Side chains at an antibody interface with chloroplast ribosomal protein 3

The target was the chloroplastic 30S ribosomal protein 3 of Cyanidiaceae, possibly just one domain of it. Its site combined helical surface with a short piece of strand and neighbouring loops. The binder was an antibody Fv. Every structure and outcome here was computed, and none was tested experimentally.

Target sequence: MKLKLKTVSSAHLLAIAVDQMLTATVFMPVTCYYFWPRTDAWNLLKTELESKVWIPISQRKQLLDEATHVINHWQNHAFLLVITGFLCYSS

Starting binder: VH: QVQLVQSGAEMKKPGASVKVSCKASGYTITKHRIHWVRQAPGQGLEWMGWIIPADGYANYAQKFQDWVTMTRDTSINTAYMELRLRSDDTAVYYCARRGHHEGGYGFDDWGQGTLVTVSS VL: DIQMTQSPSFLSASVGDRVTITCRASQGISDQLAWYQQKPGKAPKLLIYAADKLQRGVPSRFGGSGSGTEFTLTISSLQPEDFATYYCQQSLYFPFTFGPGTKVEIK

Computed backbone of the complex, before any changes:
Amino acid sequence: MKLKLKTVSSAHLLAIAVDQMLTATVFMPVTCYYFWPRTDAWNLLKTELESKVWIPISQRKQLLDEATHVINHWQNHAFLLVITGFLCYSS
Amino acid sequence: QVQLVQSGAEMKKPGASVKVSCKASGYTITKHRIHWVRQAPGQGLEWMGWIIPADGYANYAQKFQDWVTMTRDTSINTAYMELRLRSDDTAVYYCARRGHHEGGYGFDDWGQGTLVTVSS
Amino acid sequence: DIQMTQSPSFLSASVGDRVTITCRASQGISDQLAWYQQKPGKAPKLLIYAADKLQRGVPSRFGGSGSGTEFTLTISSLQPEDFATYYCQQSLYFPFTFGPGTKVEIK
């Protein structure tokens, strides 16, 4: 089972969610999108991942570590022309 | 060589406003957020919010939402924090920048602080 | 808001002592914990970021550890210039929050 952190960002908001990768190009949503800093996105994502008992603890920890790094990276940029570099997971 | 130099101390009465400046040198302020942190005499540190200098968008801790306005003037590489003062707002006000490279993900550059004294 | 606590609030120590300061978060903050040193009349100085990573230019006698809700700052051999107040700070949840501080004084 391959789970992937999905991120979408703008200058003022960061959205995070988890998908399941079914194939190299086909993904299925596992969680909702959570928006930082508007909500406690890291904790909301953690809580939803924990409610899905079929997710191994090691994979959950890895995904949350990745989310931590994305939040830090987003916080350290003043504007996000980087959005043009985030591709939809279906493309 | 990053430096954040703040305006001088202020003495104000309750109900007045104060506008503290934070002039950056060694980098262009549009590259990083500017954070504001305050410290009442003999007390700990309190985070107030940040501004994104590229477009002037700010996020405030809820406690300060209606009392503080953060702005900038990119032509002079300067950020501002304006606060509508209450009697308990006596504090040193700091501007700070989060590091990306050498400071990791902490506040590695701070202004020298601006004492704002509120007395009736 | 995430409440941060520190213990002890105050300690008295001699040059050469090993000092340990603890910080606790009201909910898990992963490794998103920084430590700052502040001397009277000065701005805080970053010592440790990401719980255990030493900021450039900070002496190796400073070390950090922990994750989740409990964190420690250790000074392996206290020096005269280390008498200061130490603050922890989390950056995983908005708004950012600091611990109340630990003052380290000469015995």
């Amino acid at each position: 089972m391959k789970l992937k952190l999905k991120t979408v960002s703008s200058a003022h908001l960061l959205a995070i969610a988890v998908d399941q990768m079914l194939t190299a190009t086909v993904f299925m949503p596992v969680t909702c999108y959570y928006f930082w800093p508007r909500t406690d996105a890291w904790n909301l994502l953690k809580t939803e991942l924990e409610s899905k008992v079929w997710i191994p603890i090691s994979q959950r920890k890895q995904l949350l570590d990745e989310a931590t790094h994305v939040i830090n990276h987003w916080q350290n940029h003043a504007f996000l022309l980087v959005i043009t570099g985030f591709l939809c997971y279906s493309s | 060589q990053v430096q954040l130099v703040q305006s001088g101390a202020e003495m104000k009465k309750p109900g007045a406003s104060v506008k503290v400046s934070c002039k950056a040198s060694g980098y262009t302020i549009t590259k990083h957020r500017i954070h504001w942190v305050r410290q009442a005499p003999g007390q700990g540190l309190e985070w107030m919010g940040w501004i994104i200098p590229a477009d002037g968008y700010a996020n405030y801790a809820q406690k300060f939402q209606d009392w503080v306005t953060m702005t900038r003037d990119t032509s002079i590489n300067t950020a501002y924090m304006e606060l509508r003062l209450r009697s308990d707002d006596t504090a040193v006000y700091y501007c700070a920048r989060r590091g990306h490279h050498e400071g990791g993900y902490g506040f590695d550059d701070w202004g020298q602080g601006t004492l704002v004294t509120v007395s009736s | 808001d995430i409440q941060m606590t520190q213990s002890p609030s105050f300690l008295s120590a001699s040059v050469g002592d090993r000092v340990t300061i603890t910080c606790r978060a009201s909910q898990g903050i992963s490794d998103q914990l920084a430590w700052y040193q502040q001397k009277p009349g000065k701005a805080p100085k970053l010592l440790i970021y990401a719980a255990d990573k030493l900021q450039r230019g900070v002496p190796s006698r400073f070390g950090g550890s922990g994750s989740g809700t409990e964190f420690t700052l250790t000074i392996s051999s206290l020096q005269p210039e280390d008498f200061a107040t130490y603050y922890c700070q989390q950056s995983l949840y908005f708004p950012f929050t600091f611990g109340p501080g630990t003052k380290v004084e000469i015995k």

The prefixes H: and L: mark the binder's heavy and light chains, and residues without a prefix belong to the target. Numbering runs sequentially along each chain. Each mutant was built on, and compared with, the best design so far, called the incumbent.

At the start, the heavy chain faced H12, W36, P37 and the stretch from N72 to A78. The light chain met the W36 to N43 region and the helix bearing T68, N72 and Q75.

Predicted binding after H:Y105L + L:Q32S was better than that of the starting design. In CDR-H3, leucine lay against N72 as tyrosine had. In CDR-L1, the shorter serine gave up contact with T68 but kept the hydrogen bond to N72, while L:S30 gained one to T68. A smaller polar residue may have fitted this helix more easily, though neither swap was tested alone. The mutant became the incumbent.

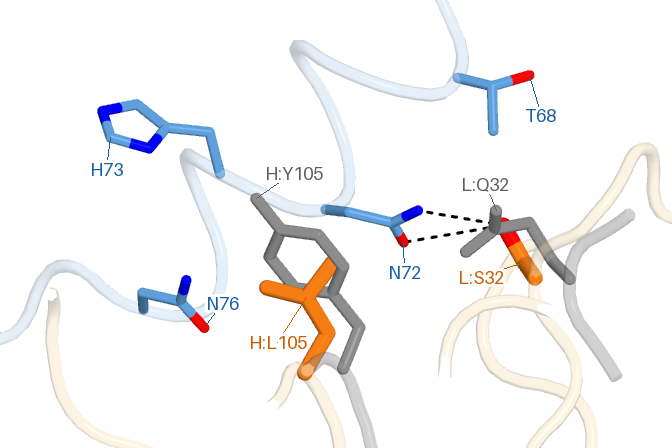
H:Y105L + L:Q32S near T68, N72, H73 and N76, with old side chains gray, new ones orange and target residues blue. Only one of the repeated predictions is pictured each time, with dashes for its possible hydrogen bonds; the text goes by what most predictions agree on, which may be fewer bonds.

H:D55S + L:F96I left the binder with a far weaker predicted grip. Serine in CDR-H2 still hydrogen-bonded to H12, but isoleucine in CDR-L3 only grazed Q75, where phenylalanine had rested against both Q75 and W36. H:W50 and L:L92 also lost W36. New heavy-chain contacts around A11 apparently could not offset this loosening around the tryptophan.

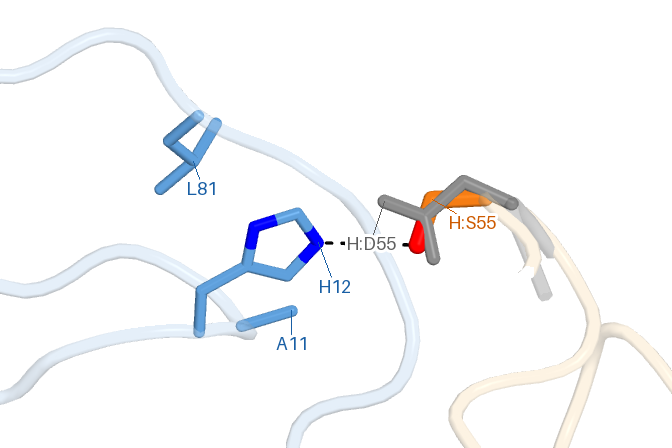
H:D55S beside A11, H12 and L81.

H:E102L + H:L105Y pushed predicted binding upward. Position 102 in CDR-H3 had no lasting target contact before or after. The restored tyrosine kept N72 and reached H69 with both packing and a hydrogen bond. H:R98 and L:S91 gained hydrogen bonds to N72, and the H:G104 backbone gained one to N76. This suggested that the earlier gain had not needed leucine at 105. Both swaps were carried forward.

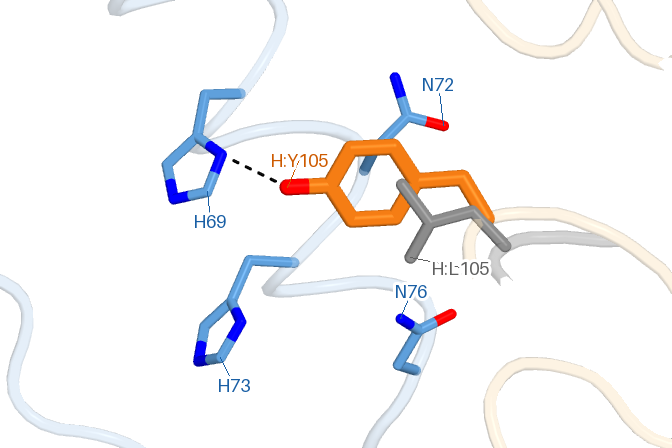
H:L105Y beside H69, N72, H73 and N76.

With H:G104H + L:Y93V, the binder ended up binding worse in the model. Histidine preserved the CDR-H3 backbone bond to N76. In CDR-L3, tyrosine had spanned D40 and N43, whereas valine reached only D40. Lost reach or lost glycine flexibility could have been responsible, despite new bonds from CDR-L1 to D40 and N43.

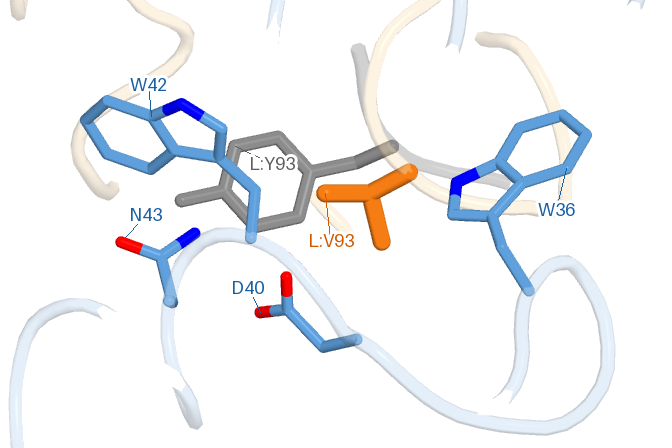
L:Y93V beside W36, D40, W42 and N43.

Predicted binding after H:G99Y + L:S30V fell below the incumbent's. The tyrosine in CDR-H3 added bulk yet merely brushed N76 and H77. Valine stayed against W42 and T68 but, lacking a hydroxyl, lost serine's hydrogen bond to T68, a plausible cost.

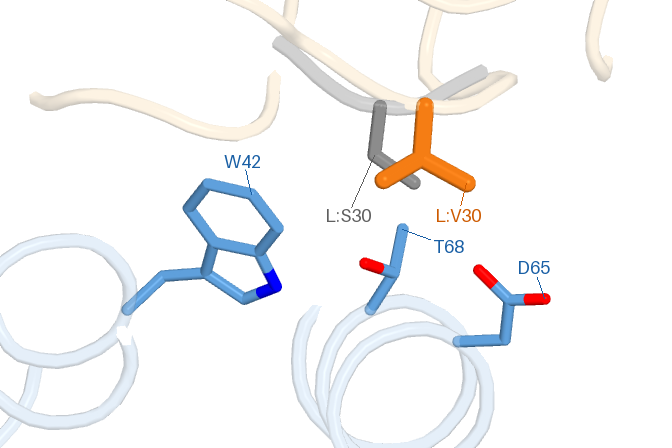
L:S30V beside W42, D65 and T68.

H:I29F + H:K31E left the binder holding the target more tightly, by prediction. Both lay in CDR-H1, where position 29 made no persistent target contact in either form. Glutamate kept lysine's backbone-to-backbone bond with A78 and also leaned against F79. H:R33 gained a bond to the A11 backbone, and H:I52 shifted from A78 to A11 and H12. With no new salt bridge seen, better seating of the loop was a possible explanation. This mutant became the incumbent.

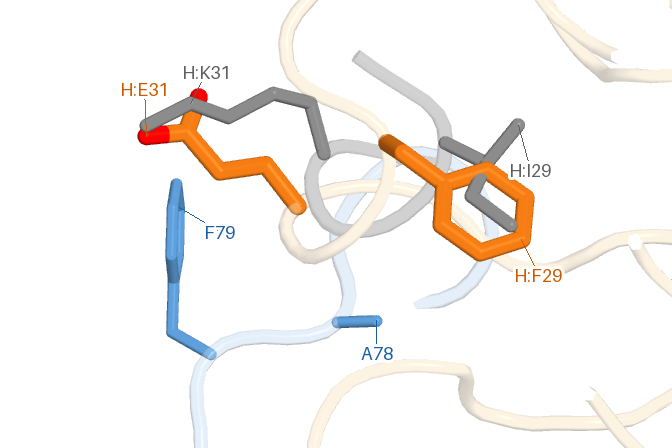
H:I29F + H:K31E, shown with A78 and F79.

H:Y105T + L:D31M drove predicted binding sharply downward. Tyrosine, by now lying against N72 and H73, gave way to a threonine that scarcely reached N76. Methionine in CDR-L1 met T68 more fully than aspartate had, but CDR-H1 lost backbone bonds to A11, N76 and A78. Threonine was perhaps too short to cover the helix as tyrosine or leucine could.

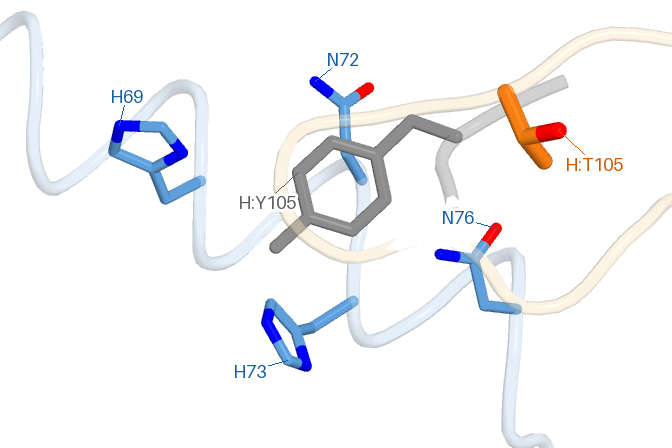
H:Y105T beside H69, N72, H73 and N76.

As for H:G104V + H:Y105D, the binder ended up with poorer predicted binding. Valine retained the backbone bond to N76. Aspartate touched N72 and bonded to N76 but left H73, while H:R98 lost its bond to the N72 backbone. Extra polar contacts seemed a poor trade for a large side chain and a flexible neighbour.

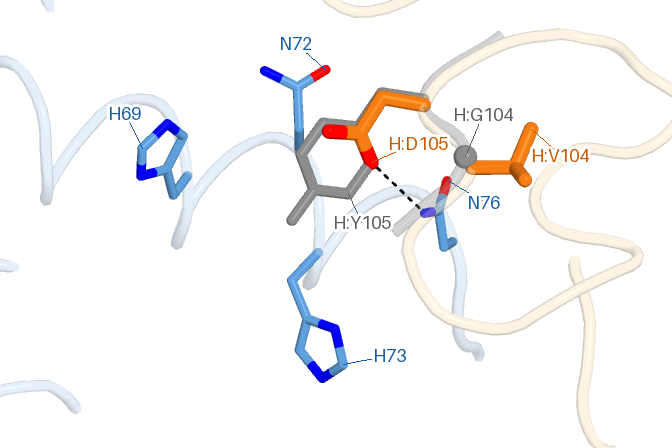
H:G104V + H:Y105D beside H69, N72, H73 and N76.

Predicted binding after H:D55M + H:Y57L was far worse than the incumbent's. In CDR-H2, aspartate had bonded to H12 and touched L80, while tyrosine rested against H12. The mutant could not be placed reliably on the target, so its contacts were unknown. Removing a hydrogen-bond partner and an aromatic neighbour together may have undone recognition of the histidine.

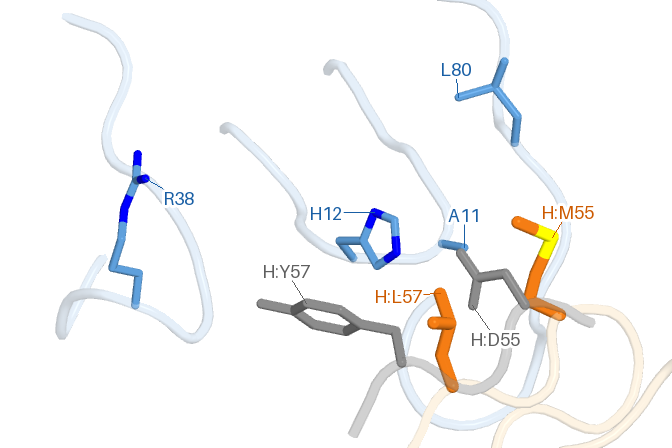
H:D55M + H:Y57L, shown with A11, H12, R38 and L80.

H:I52L + H:Y57A left the binder gripping much less tightly in the prediction. Leucine in CDR-H2 touched A11 and A78 instead of A11 and H12, and alanine hardly reached the histidine that tyrosine had covered. H:D55 was unchanged, suggesting that H12 needed nonpolar packing as well as a polar partner.

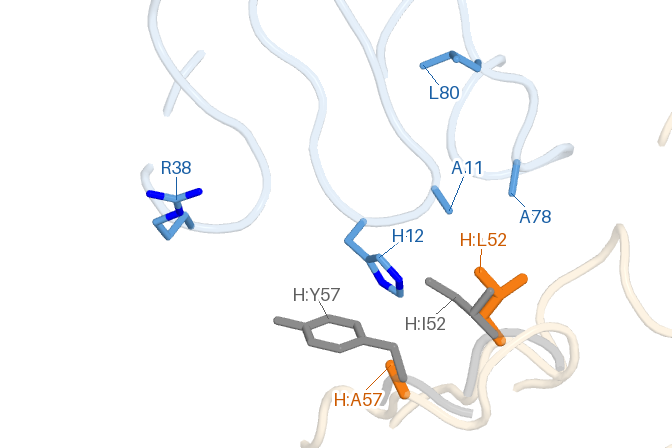
H:I52L + H:Y57A beside A11, H12, R38, A78 and L80.

H:R33K + L:S91G sent predicted binding steeply downward. Arginine in CDR-H1 had bonded to the backbone of A11, W74, Q75 and H77 and lain against W74 and A78. Lysine kept only the bonds to W74 and H77, probably because its amine could not match the spread of donors on a guanidinium group. Glycine in CDR-L3 preserved the backbone bond to Q75 but lost serine's bond to N72, so either swap could have hurt.

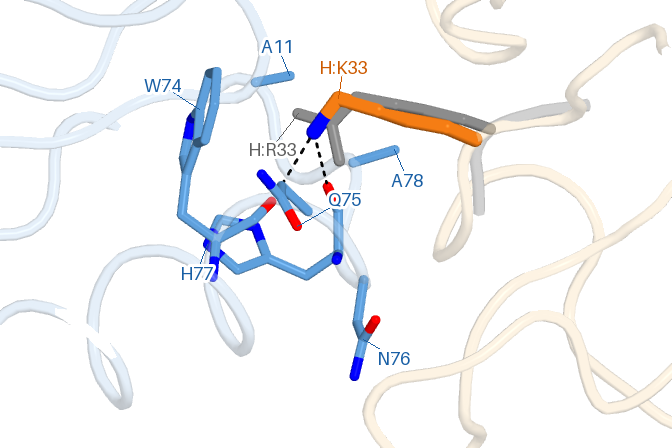
H:R33K beside A11 and the stretch from W74 to A78.

With H:G99N + L:D31G, the binder ended up binding less well in the model. Asparagine made the same backbone bond to N76 as glycine, and light-chain position 31 remained marginal near T68. H:Y105 lost H73, but the contacts at the swapped positions explained little.

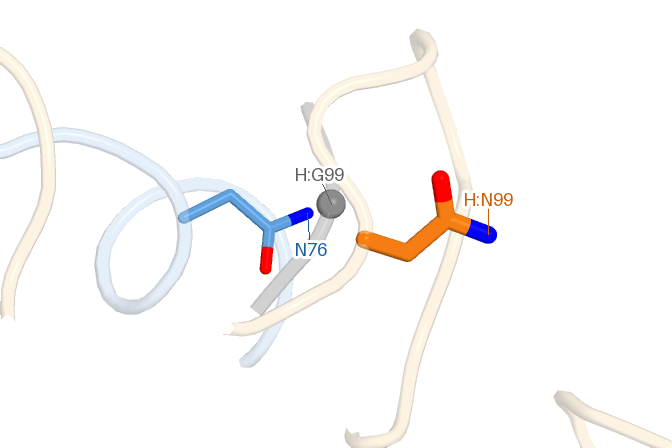
H:G99N beside N76.

Predicted binding after H:T30V + L:F94Y was worse than the incumbent's. Valine in CDR-H1 skimmed A78 as threonine had, and tyrosine in CDR-L3 rested against P37 like phenylalanine. The contacts did not account for the decline.

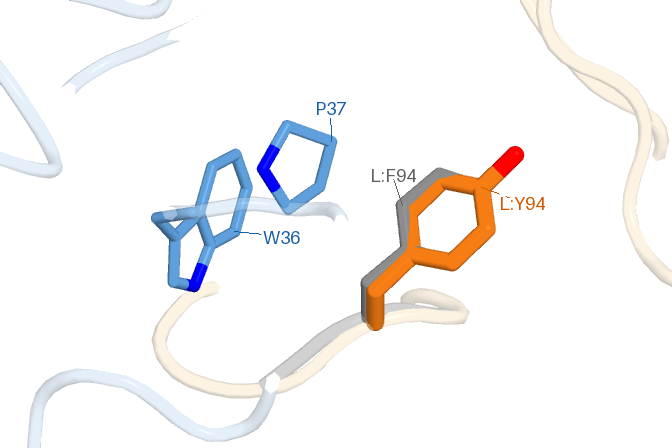
L:F94Y beside W36 and P37.

H:G104T + L:L92R left the binder with much weaker predicted binding. Threonine kept the backbone bond to N76. Leucine in CDR-L3 had nestled among W42, T68 and I71, with its backbone bonded to W36. Arginine lay against the tryptophans but lost T68, I71 and that bond, and L:S32 let go of N72. A long, charged side chain probably suited this largely nonpolar patch badly.

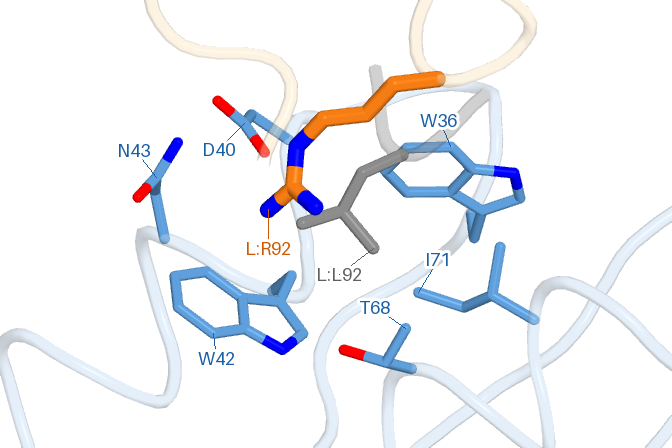
L:L92R beside W36, D40, W42, N43, T68 and I71.

L:S32T + L:L92M pushed predicted binding downward. Threonine lost serine's hydrogen bond to N72, as did the unchanged L:S91. Methionine preserved leucine's contacts except for I71. Both swaps conserved the general chemistry, which suggested that exact shape mattered along this helix.

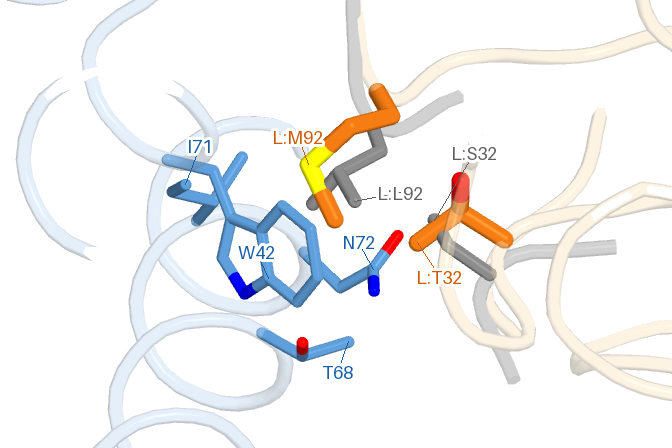
L:S32T + L:L92M beside W42, T68, I71 and N72.

As for H:A54G + L:F94L, the binder ended up with weaker modelled binding. Without alanine's methyl group, position 54 in CDR-H2 all but lost L80. Leucine kept phenylalanine's contact with P37 and added W36. The missing methyl, a floppier loop or the loss of a ring against proline might have outweighed that addition.

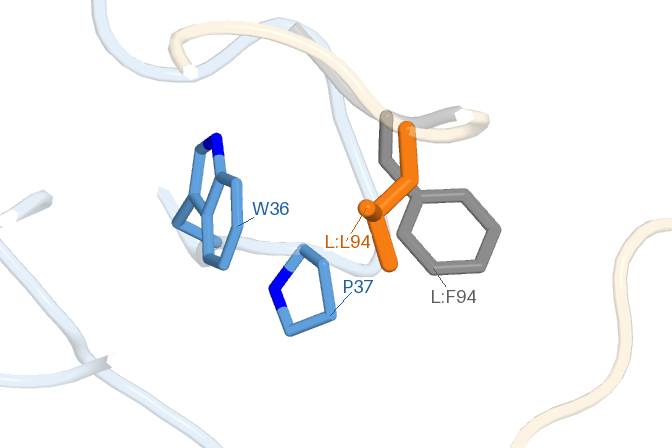
L:F94L beside W36 and P37.

Predicted binding after H:D55N + L:Y93T was far below the incumbent's. Neutral asparagine lost aspartate's bond to H12 and its contact with L80. Threonine bonded to D40 but gave up tyrosine's packing against D40 and N43. Every replacement at either position had now accompanied a decline, though always alongside another swap.

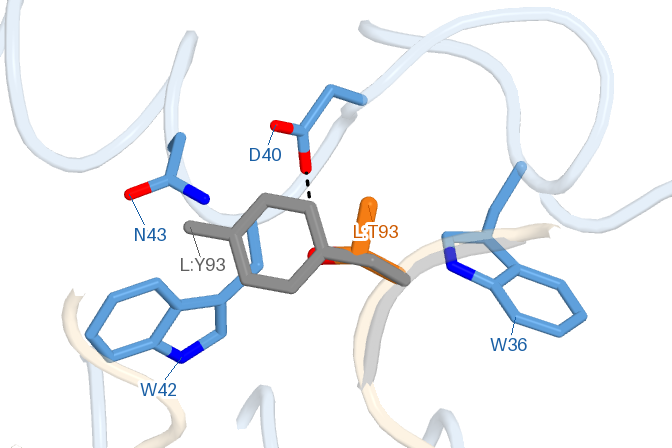
L:Y93T beside W36, D40, W42 and N43.

L:D31E + L:S91N left the binder holding less tightly, by prediction. Asparagine kept serine's bonds to N72 and Q75. The longer glutamate reached T68 but brought its negative charge close to D65, a likely repulsion. CDR-H3 gained backbone bonds to H73 and N76, while CDR-H1 lost contacts with N76, A78 and F79.

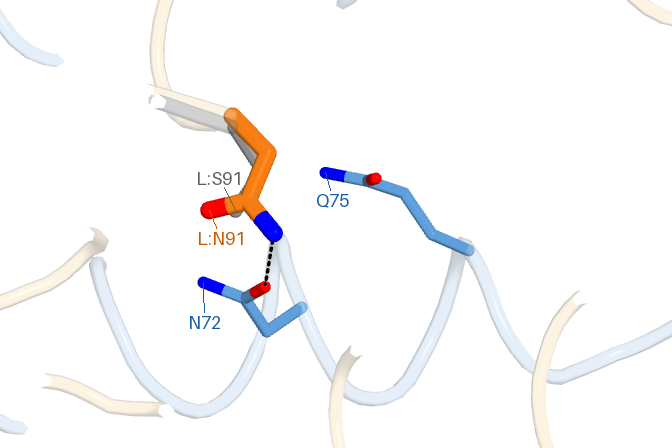
L:S91N beside N72 and Q75.

The best design overall was therefore the incumbent established by H:I29F + H:K31E, which also carried H:E102L and L:Q32S, with tyrosine back at heavy-chain position 105. Its predicted binding was far better than the start's, and its interface was modelled with confidence.

Final binder: VH: QVQLVQSGAEMKKPGASVKVSCKASGYTFTEHRIHWVRQAPGQGLEWMGWIIPADGYANYAQKFQDWVTMTRDTSINTAYMELRLRSDDTAVYYCARRGHHLGGYGFDDWGQGTLVTVSS VL: DIQMTQSPSFLSASVGDRVTITCRASQGISDSLAWYQQKPGKAPKLLIYAADKLQRGVPSRFGGSGSGTEFTLTISSLQPEDFATYYCQQSLYFPFTFGPGTKVEIK

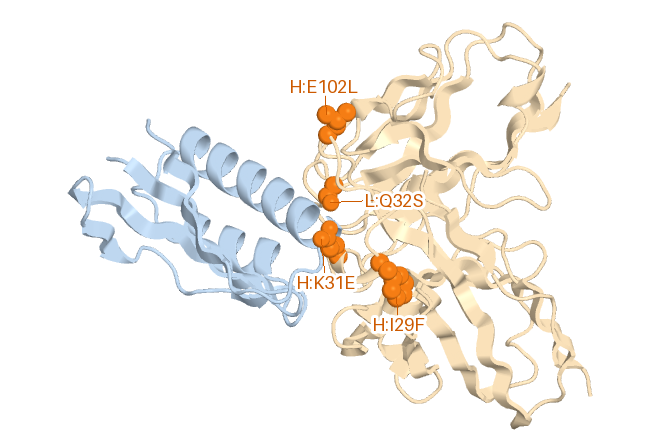
The whole final complex, with the target pale blue, the binder pale orange and side chains that differ from the start as orange spheres.

Because swaps came in pairs, the preferences at single positions remained inferences. The predictions favored arginine at H:R33 to engage the target backbone at A11 and from W74 to H77, with H:E31 against A78 and F79. The helix around N72 and N76 was best served by H:R98, a large side chain such as H:Y105, glycines at H:G99 and H:G104, and small hydroxyls at L:S30, L:S32 and L:S91. Around H12, the favored set was the acidic H:D55, the aromatic H:Y57 and the branched H:I52. The surface from W36 to N43 suited the rings of H:W50, L:Y93, L:F94 and L:F96, with L:L92 fitted against W42 and I71.

The predictions argued against trimming the aromatics beside H12, W36 and N43, adding side chains to those CDR-H3 glycines, putting a charge at L:L92 or extending an acid toward D65. They favored preserving the existing packing and backbone bonds over adding scattered new hydrogen bonds.